Nanobody mutations at an interface with XisI

The target is the XisI protein from Bacteroidota, or possibly one domain of it. The structures and binding effects described here are computed estimates that only experiments could confirm.

Target sequence: MAEVKKYQDIILKVLEDYKGQFKKTSKDIQALIVADKENFHYQLMWLGWDGNRHIFTVITFLSIINGKIWVQQDSTEAGIANMLVEEGIPKSDIVLGYFPSDHRALTEFAAA

Starting design, a 112-residue nanobody: EVQLVESGGGLVQAGGSLRLSCVASGILIRNNLMAWYRQPPGNERDWVATIVHDIILAADSVKGRFTVSRDNAKNTLYLQMNSLEPEDTATYYCWDENNQIWGQGTLVTVSS

The predicted pose of the binder on its target:
């Protein structure tokens, strides 16, 4: 559907904009976007090494499910859902997937 | 290695107050979805309150009496419990959703 394509484009823009806010933090650590456009899964992650510490961390993970954006994990400071709203996506089309379903009803975002 | 350690539990009279702490080590809890759960004796673990970004949620049974907060400089999650009732007697657990780990728990006993 056209709405799914629109939402995919917005997700990727938000991830690229957020990635771009990181100055090169270290030569051994990178922010990486991994996108499965065929199955509608999108993530931004840290990958690399901090000295002897292996860095392999999801920053945020989003899915498009039944025409809505599911925020499955979100370690961004401001909240990726808030960034999506700033781009014009209505809260009724965003699901905070990191909450159990009964907790989602306590927010202004969609329950499912 | 990640560890969450709760403290501040104890025996308190009905109507009293306690402040629980959950100190994280091995990770930073800023930006994470952090929650408090409690397990009354002989019962299942129940959700109490959650904090993530600018969102704070609390179970109906504790609304207005319990306040969740965090101090990122001390890497500590707090639960301020006021107007305690005997039904609040439970072991209280700290939960970090992003890292999928539980603390060991701290016992709160509210006497009538």
């Amino acid at each position: 559907m056209a709405e799914v394509k629109k939402y995919q484009d917005i997700i990727l823009k938000v991830l690229e904009d957020y990635k771009g806010q990181f100055k090169k933090t270290s030569k051994d650590i990178q922010a990486l976007i991994v996108a499965d456009k065929e199955n509608f899964h999108y993530q931004l992650m840290w990958l690399g090494w901090d000295g002897n510490r292996h860095i392999f961390t999801v920053i945020t993970f989003l899915s498009i499910i039944n025409g809505k954006i599911w925020v499955q994990q979100d370690s961004t400071e401001a909240g990726i859902a808030n960034m999506l709203v700033e781009e014009g996506i209505p809260k009724s089309d965003i699901v905070l997937g990191y909450f159990p379903s009964d907790h989602r009803a306590l927010t202004e975002f969609a329950a499912a | 290695e990640v560890q969450l350690v709760e403290s501040g539990g104890g025996l308190v009279q009905a109507g009293g107050s306690l402040r629980l702490s959950c100190v994280a080590s091995g990770i930073l809890i800023r930006n994470n979805l952090m929650a408090w759960y409690r397990q009354p004796p002989g019962n299942e673990r129940d959700w109490v309150a959650t904090i993530v970004h600018d969102i704070i949620l609390a179970a109906d049974s504790v609304k207005g009496r319990f306040t969740v907060s965090r101090d990122n400089a001390k890497n500590t999650l707090y639960l301020q419990m006021n107007s305690l009732e005997p039904e609040d007697t439970a072991t209280y657990y700290c939960w970090d959703e992003n890292n999928q780990i539980w603390g060991q728990g701290t016992l709160v006993t509210v006497s009538s």

Residues are numbered sequentially along each chain, without an antibody numbering scheme. In the starting pose, the binder's CDR1 and CDR2 loops reach the target's segment from Asp74 to Gly79, where Asn31 and His53 hydrogen-bond to its backbone. The binder's Leu33, Val52, Ile55 and Leu57 gather around the target's Phe99, while framework residue Trp47 rests against the target's helical His103 and Leu106. From CDR3, Asn98 hydrogen-bonds to the target's Ser75. Every mutation is in the binder, and each design is built from and compared with the running best, initially this starting design.

Design 1. Leucine 57, a CDR2 residue lying against the target's Phe99, Leu106 and Thr107, is mutated to lysine. The calculation strongly disfavors the change and finds no reliable pose. The likely reason is that a charged group is costly to bury against this largely nonpolar patch.

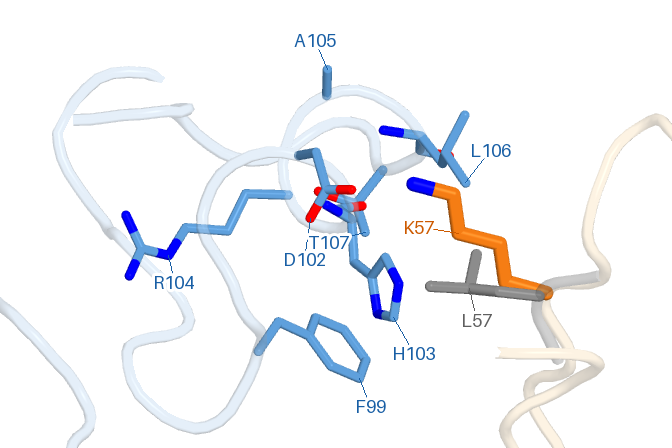
Leucine 57 to lysine, laid onto the earlier pose near the target's Phe99, Leu106 and Thr107, with the old side chain gray, the new one orange and target residues blue. Only one of the repeated predictions is pictured each time, with dashes for its possible hydrogen bonds; the discussion ignores those that don't recur across predictions.

Design 2. The mutations are leucine 33 to tyrosine, aspartate 54 to isoleucine, isoleucine 55 to leucine and asparagine 98 to leucine. Leu33 touches the target's Tyr98 and Phe99, Asp54 grazes its Asn82, Ile55 meets its Phe99 and Asn98 bonds to its Ser75. This is a poorer predicted binder, with an uncertain placement. Leucine cannot make the side-chain hydrogen bond of Asn98, though any of the mutations could be responsible.

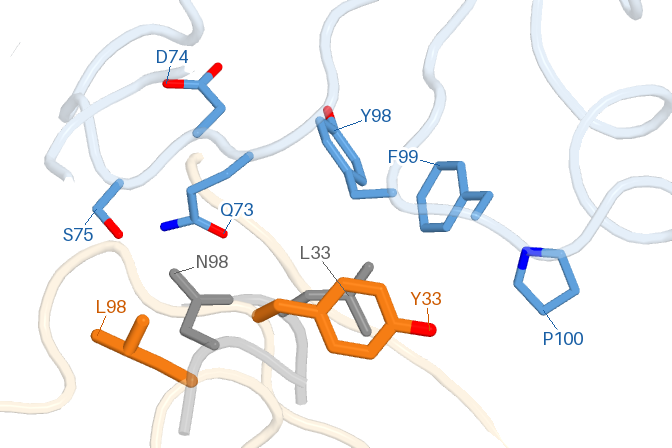
Leucine 33 to tyrosine and asparagine 98 to leucine, with the target's Ser75, Tyr98 and Phe99.

Design 3. Within CDR2, valine 52 and aspartate 54 both become glutamate, and isoleucine 55 becomes tyrosine. Val52 and Ile55 contact the target's Phe99, and Asp54 lies at the edge of its Asn82. The result is a much poorer predicted binder that settles into no convincing pose. Glu52 may bring an unwelcome charge near the target's Asp74, or Tyr55 may crowd the Phe99 ring.

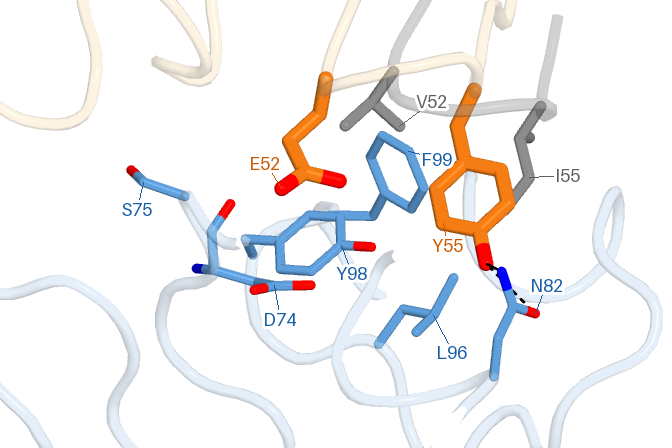
Valine 52 to glutamate and isoleucine 55 to tyrosine, with the target's Asp74, Tyr98 and Phe99.

Design 4. Glycine 26 changes to aspartate, leucine 33 to valine, aspartate 54 to glycine and glutamate 97 to tyrosine. Only Leu33 makes substantial contact, with the target's Tyr98 and Phe99; Asp54 and Glu97 are marginal, and Gly26 has no steady partner. The combination is disfavored by the calculation. No dependable pose shows why, although valine may be too short to reach those aromatic residues.

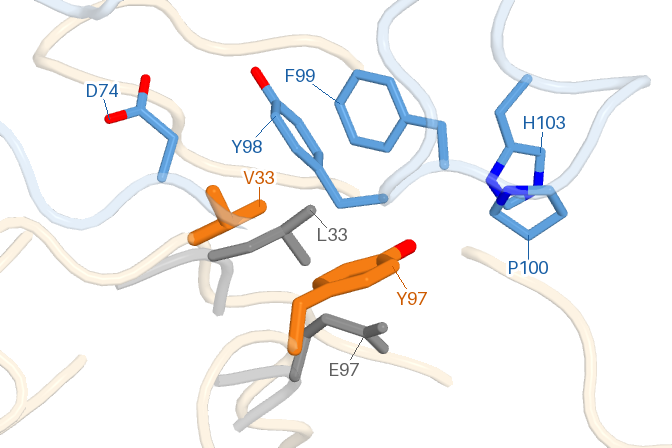
Leucine 33 to valine and glutamate 97 to tyrosine, with the target's Tyr98, Phe99 and His103.

Design 5. Leucine 33 becomes glutamine, valine 52 histidine and histidine 53 glutamine. Leu33 and Val52 both touch the target's Phe99, and Leu33 also its Tyr98; His53 lies against its Asp74 and Gly79 and bonds to its Thr76 backbone. The calculation favors this design, which becomes the running best. Gln33 now hydrogen-bonds to the target's Tyr98 backbone and His52 to its Asp74 backbone. Both still touch Phe99, and His52 also meets Tyr98. Gln53 keeps the Thr76 bond and adds one to Asp74, while the binder's Leu57 gains contact with the target's His103. Satisfying polar groups while still covering Phe99 probably explains the gain, which belongs to the mutations as a group.

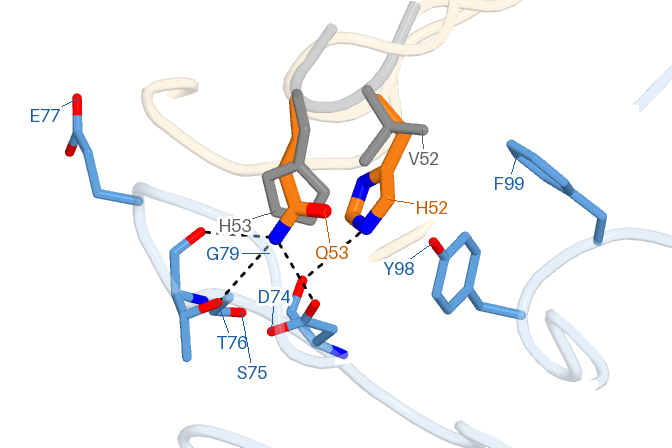
Histidine 53 to glutamine and valine 52 to histidine, with the target's Asp74, Thr76, Tyr98 and Phe99.

Design 6. Threonine 50 is mutated to serine, and glutamine 53 and isoleucine 55 to tyrosine. Thr50 brushes the target's Phe99 and His103, Gln53 bonds to its Asp74 and Thr76, and Ile55 rests on its Phe99. The design is heavily disfavored by the calculation and cannot be placed with confidence. The bulky rings may fit badly where an amide and a branched aliphatic side chain sit.

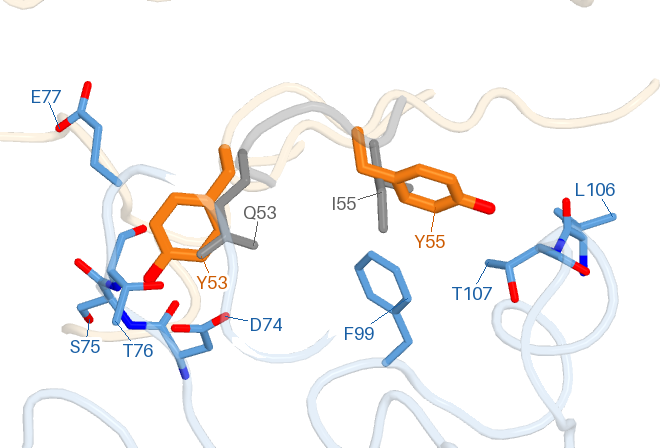
Glutamine 53 and isoleucine 55 to tyrosine, laid onto the earlier pose near the target's Asp74, Thr76 and Phe99.

Design 7. Leucine 57, now touching the target's Phe99, His103, Leu106 and Thr107, changes to asparagine. A far poorer predicted binder results, with no reliable pose. Asparagine is uncharged and roughly leucine's shape, so this and the earlier lysine together suggest that the patch needs a nonpolar partner.

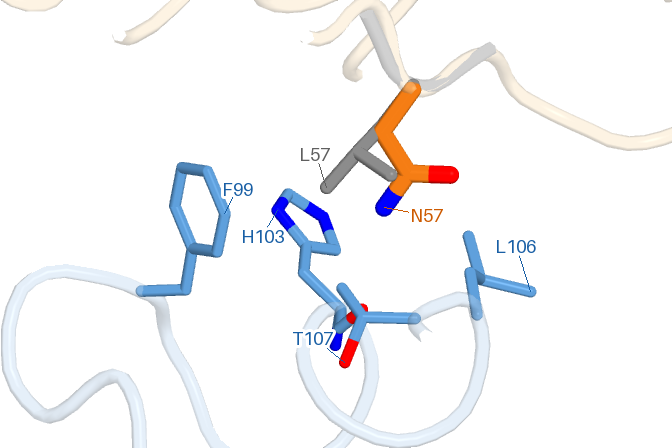
Leucine 57 to asparagine, laid onto the earlier pose near the target's Phe99, His103, Leu106 and Thr107.

Design 8. The mutations are arginine 30 to histidine, histidine 52 to arginine and alanine 58 to valine. In the running best, Arg30 forms a salt bridge with the target's Glu77, His52 engages its Asp74, Tyr98 and Phe99, and Ala58 skims its Leu106. The calculation has no clear preference, so the running best stays. The salt bridge disappears, as does the bond from Gln33 to the target's Tyr98. Arg52 preserves the histidine's contacts and adds a hydrogen bond to the target's Gln73, so gains and losses may cancel.

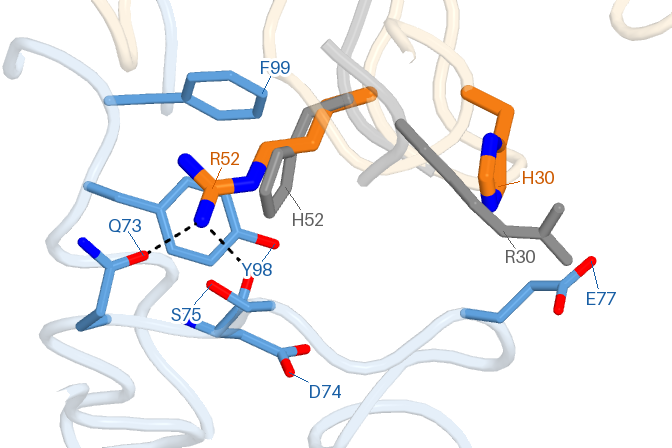
Histidine 52 to arginine and arginine 30 to histidine, with the target's Gln73, Asp74, Glu77 and Phe99.

Design 9. Glutamine 33 becomes tyrosine, threonine 50 isoleucine, glutamine 53 asparagine and asparagine 98 leucine. Gln33 bonds to the target's Tyr98 and Gln53 to its Asp74 and Thr76, whereas Thr50 and Asn98 now make only glancing contact. This set is strongly disfavored by the calculation, and its pose is unresolved. Tyrosine at 33 and the shorter amide at 53 may be unable to reproduce the glutamines' hydrogen bonds.

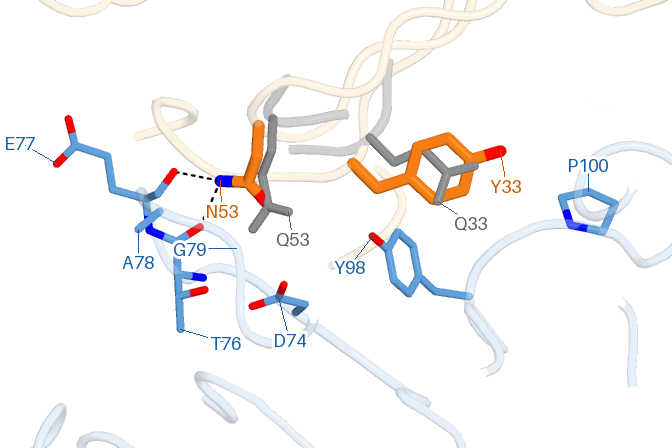
Glutamine 53 to asparagine and glutamine 33 to tyrosine, with the target's Asp74, Thr76 and Tyr98.

Design 10. In CDR1, asparagine 31 is mutated to isoleucine. The asparagine lies against the target's Ser75 and hydrogen-bonds to its backbone. The mutant is a better predicted binder and takes over as the running best. Ile31 gives up the bond but packs against the target's Ser75 and Glu77. Even polar residues offer carbon surface, and covering it may be worth more here than a hydrogen bond for which water competes.

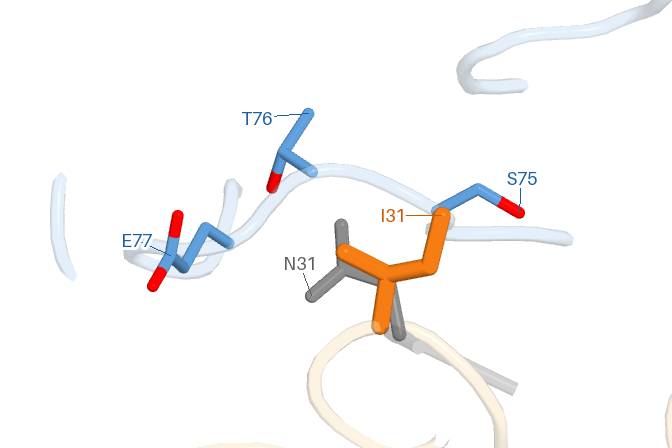
Asparagine 31 to isoleucine, with the target's Ser75, Thr76 and Glu77.

Design 11. Histidine 52, which bonds to the target's Asp74 backbone and touches its Asp74, Tyr98 and Phe99, changes to tyrosine. The calculation disfavors this by a wide margin. Tyr52 retains the bond and the aromatic contacts, but its packing on Asp74 is lost, as is that of the binder's Ile31 on the target's Glu77. These modest changes do not fully explain the result. Since the long, flexible arginine was tolerated in design 8, the larger rigid ring may be the difficulty.

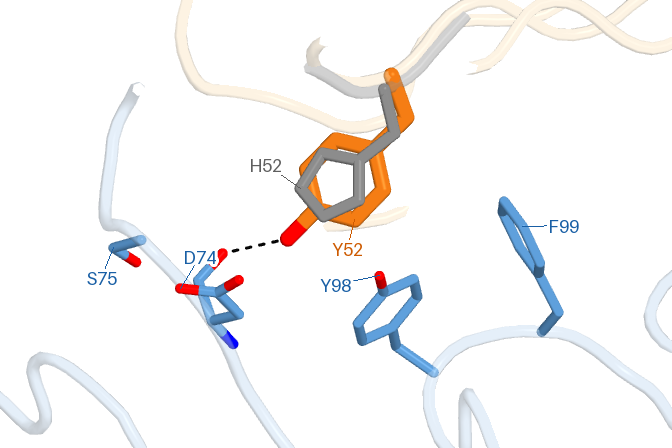
Histidine 52 to tyrosine, with the target's Asp74, Tyr98 and Phe99.

Design 12. Isoleucine 31 becomes methionine, glutamine 33 alanine, isoleucine 55 serine and asparagine 98 tyrosine. Ile31 covers the target's Ser75 and Glu77, Gln33 bonds to its Tyr98, both Gln33 and Ile55 touch its Phe99, and Asn98 is peripheral. The design is a much poorer predicted binder with no trustworthy pose. Shortening residues 33 and 55 plausibly uncovers Phe99 and removes the bond to Tyr98.

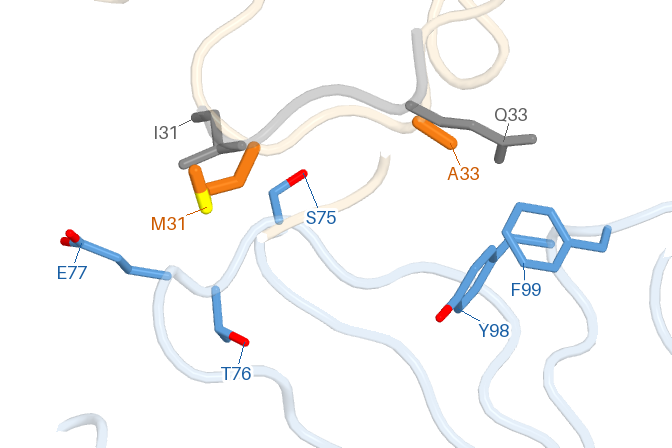
Isoleucine 31 to methionine and glutamine 33 to alanine, with the target's Ser75, Glu77, Tyr98 and Phe99.

Design 13. Alanine 58, on the fringe of the target's Leu106, is mutated to tyrosine. The design is neither favored nor disfavored by the calculation and is not carried forward. The ring makes just as little contact, which suggests spare room at this position. The binder's Ile31 loses touch with the target's Glu77, so that loss alone is unlikely to explain design 11.

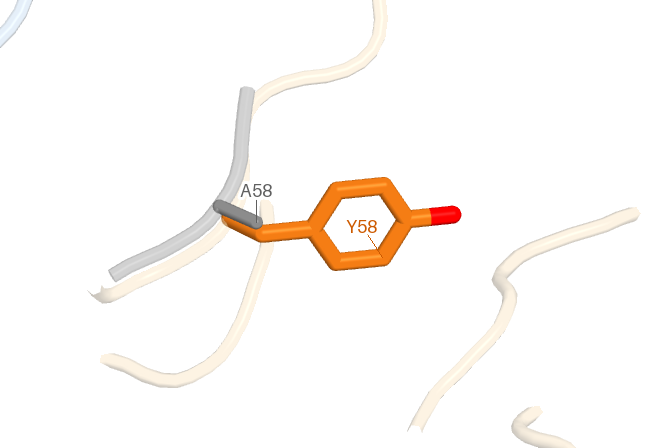
Alanine 58 to tyrosine, with no target residue near enough to be drawn.

Design 14. In CDR3, asparagine 98, which only brushes the target's Gln73 and Ser75, changes to tyrosine. Predicted binding is about the same, and the running best stands. The new ring rests on the target's Gln73 without evident benefit. Being harmless alone, this mutation probably did not cause the drop in design 12.

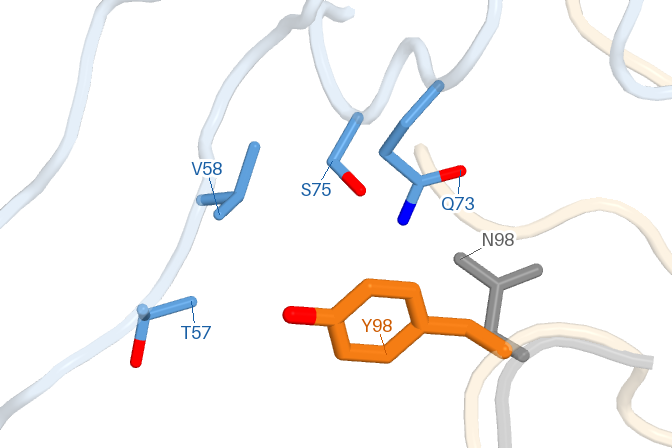
Asparagine 98 to tyrosine, with the target's Gln73 and Ser75.

Design 15. Threonine 50, a CDR2 residue in faint contact with the target's Phe99, becomes glutamine. This makes a far poorer predicted binder. Gln50 does pack on Phe99 and hydrogen-bond to the target's His103, but the binder's His52 loses Phe99 and its Ile31 loses the target's Glu77. The longer side chain seems to gain its contacts by disturbing the fit of others.

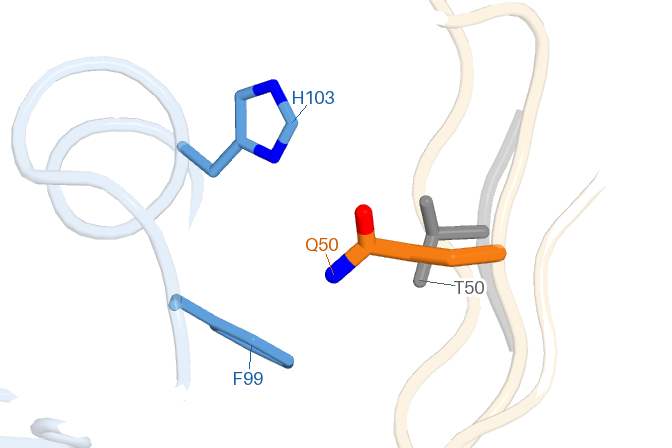
Threonine 50 to glutamine, with the target's Phe99 and His103.

Design 16. Isoleucine 31 changes back to asparagine, aspartate 54 to glycine, isoleucine 56 to threonine and glutamate 97 to glutamine. Ile31 touches the target's Ser75 and Glu77, Asp54 now hydrogen-bonds to its Asn82, and the others have no steady partners. The calculation strongly disfavors the combination. Asn31 regains its bond to Ser75 and His52 gains one to the target's Tyr98, but the Asn82 bond is gone and Leu57 loses the target's His103. Reversing design 10 probably contributes, and glycine may also loosen CDR2.

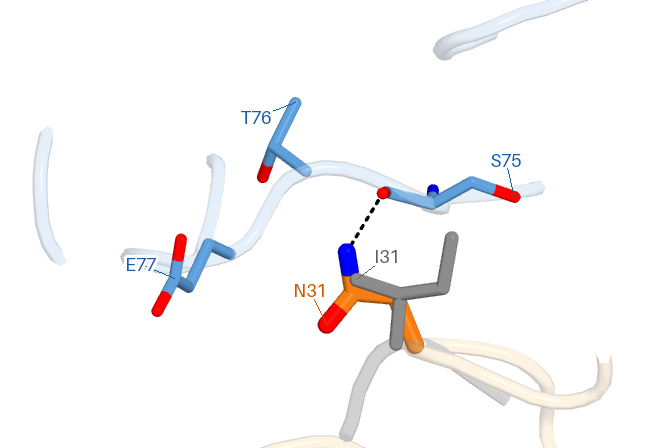
Isoleucine 31 to asparagine, with the target's Ser75, Thr76 and Glu77.

Design 17. The mutations are glutamine 33 to leucine, glutamine 53 to alanine, isoleucine 55 to valine and asparagine 98 to aspartate. The glutamines bond to the target's Tyr98, Asp74 and Thr76, Ile55 meets its Phe99, and Asn98 is marginal. The outcome is a much poorer predicted binder of uncertain pose. Neither leucine nor alanine has a hydrogen-bonding side chain, a likely cause, though the other mutations may share in the loss.

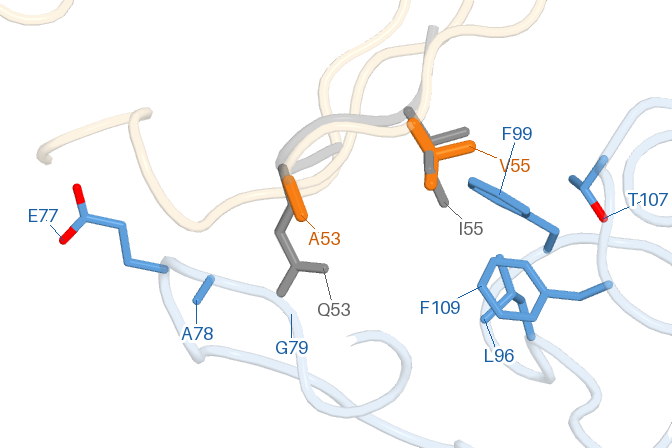
Glutamine 53 to alanine and isoleucine 55 to valine, with the target's Glu77, Gly79 and Phe99.

Design 18. Glutamine 100, a CDR3 residue without a steady target contact, is mutated to aspartate. The calculation is essentially indifferent, and the running best is kept. Asp100 also stays clear of the target, so its charge probably matters little to the interface.

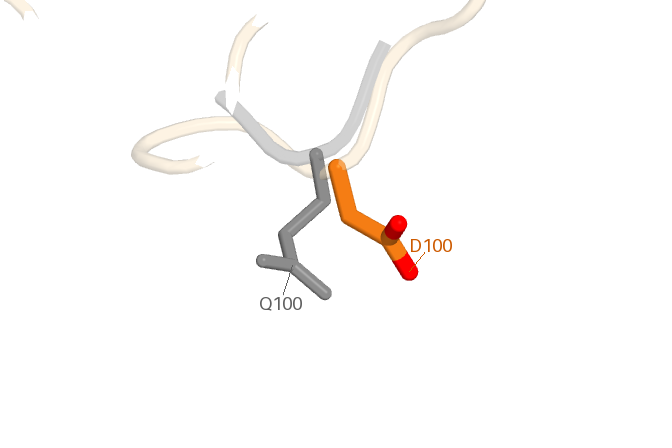
Glutamine 100 to aspartate, with no target residue within drawing range.

Design 19. Methionine 34 becomes leucine, alanine 58 tyrosine, glutamate 97 histidine and asparagine 99 threonine. Of the old residues, only Ala58 even grazes the target, at Leu106. The design is favored by the calculation and becomes the running best. His97 lightly touches the target's Tyr98, Tyr58 remains marginal, and the others make no steady contact. The contacts do not explain the gain. Tyr58 was neutral alone, so the other mutations probably contribute, perhaps by shaping the loops.

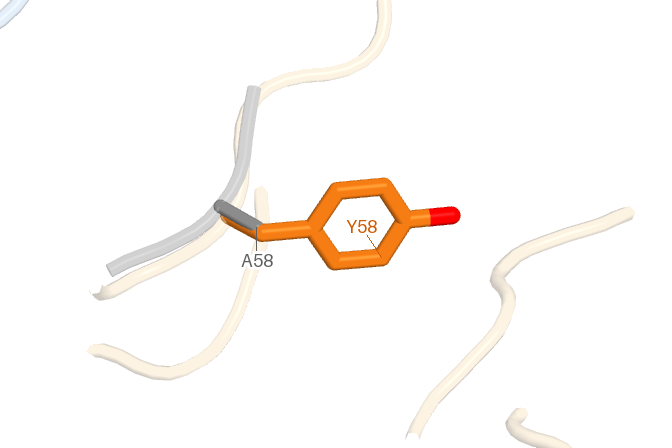
Alanine 58 to tyrosine, with no target residue close enough to appear.

Design 19 is the best overall, carrying the mutations of designs 5, 10 and 19. It is a far better predicted binder than the starting design, although confidence in its modelled interface is only moderate.

Final design: EVQLVESGGGLVQAGGSLRLSCVASGILIRINQLAWYRQPPGNERDWVATIHQDIILYADSVKGRFTVSRDNAKNTLYLQMNSLEPEDTATYYCWDHNTQIWGQGTLVTVSS

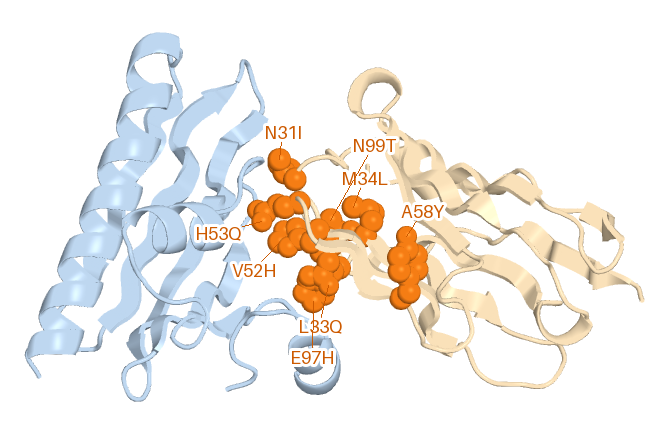
The final complex, with the target pale blue, the binder pale orange and side chains that differ from the start as orange spheres.

Against this target, the predictions favor nonpolar packing around its Phe99 and the nearby helix, bordered by hydrogen bonds. The binder's Leu57 has the clearest support, since both polar replacements are strongly disfavored. Trp47 and Ile55 complete this surface, though Trp47 was never varied and Ile55 was changed only in combinations, all disfavored.

Along the border, the predictions favor Gln33, His52 and Gln53 as a set, with hydrogen bonds to the target's Tyr98, Asp74 and Thr76. At binder position 31 they prefer nonpolar isoleucine to asparagine, against the target's Ser75 and Glu77. The binder's Arg30 pairs with that Glu77 and its Asp54 with the target's Asn82, but neither was tested alone.

The changes to avoid, by these predictions, are a polar side chain at binder position 57, tyrosine at 52 and lengthening Thr50 to glutamine. Combinations that replace Gln33 or Gln53 also fare poorly. Binder positions 58, 98 and 100 each accept a very different side chain with little predicted effect.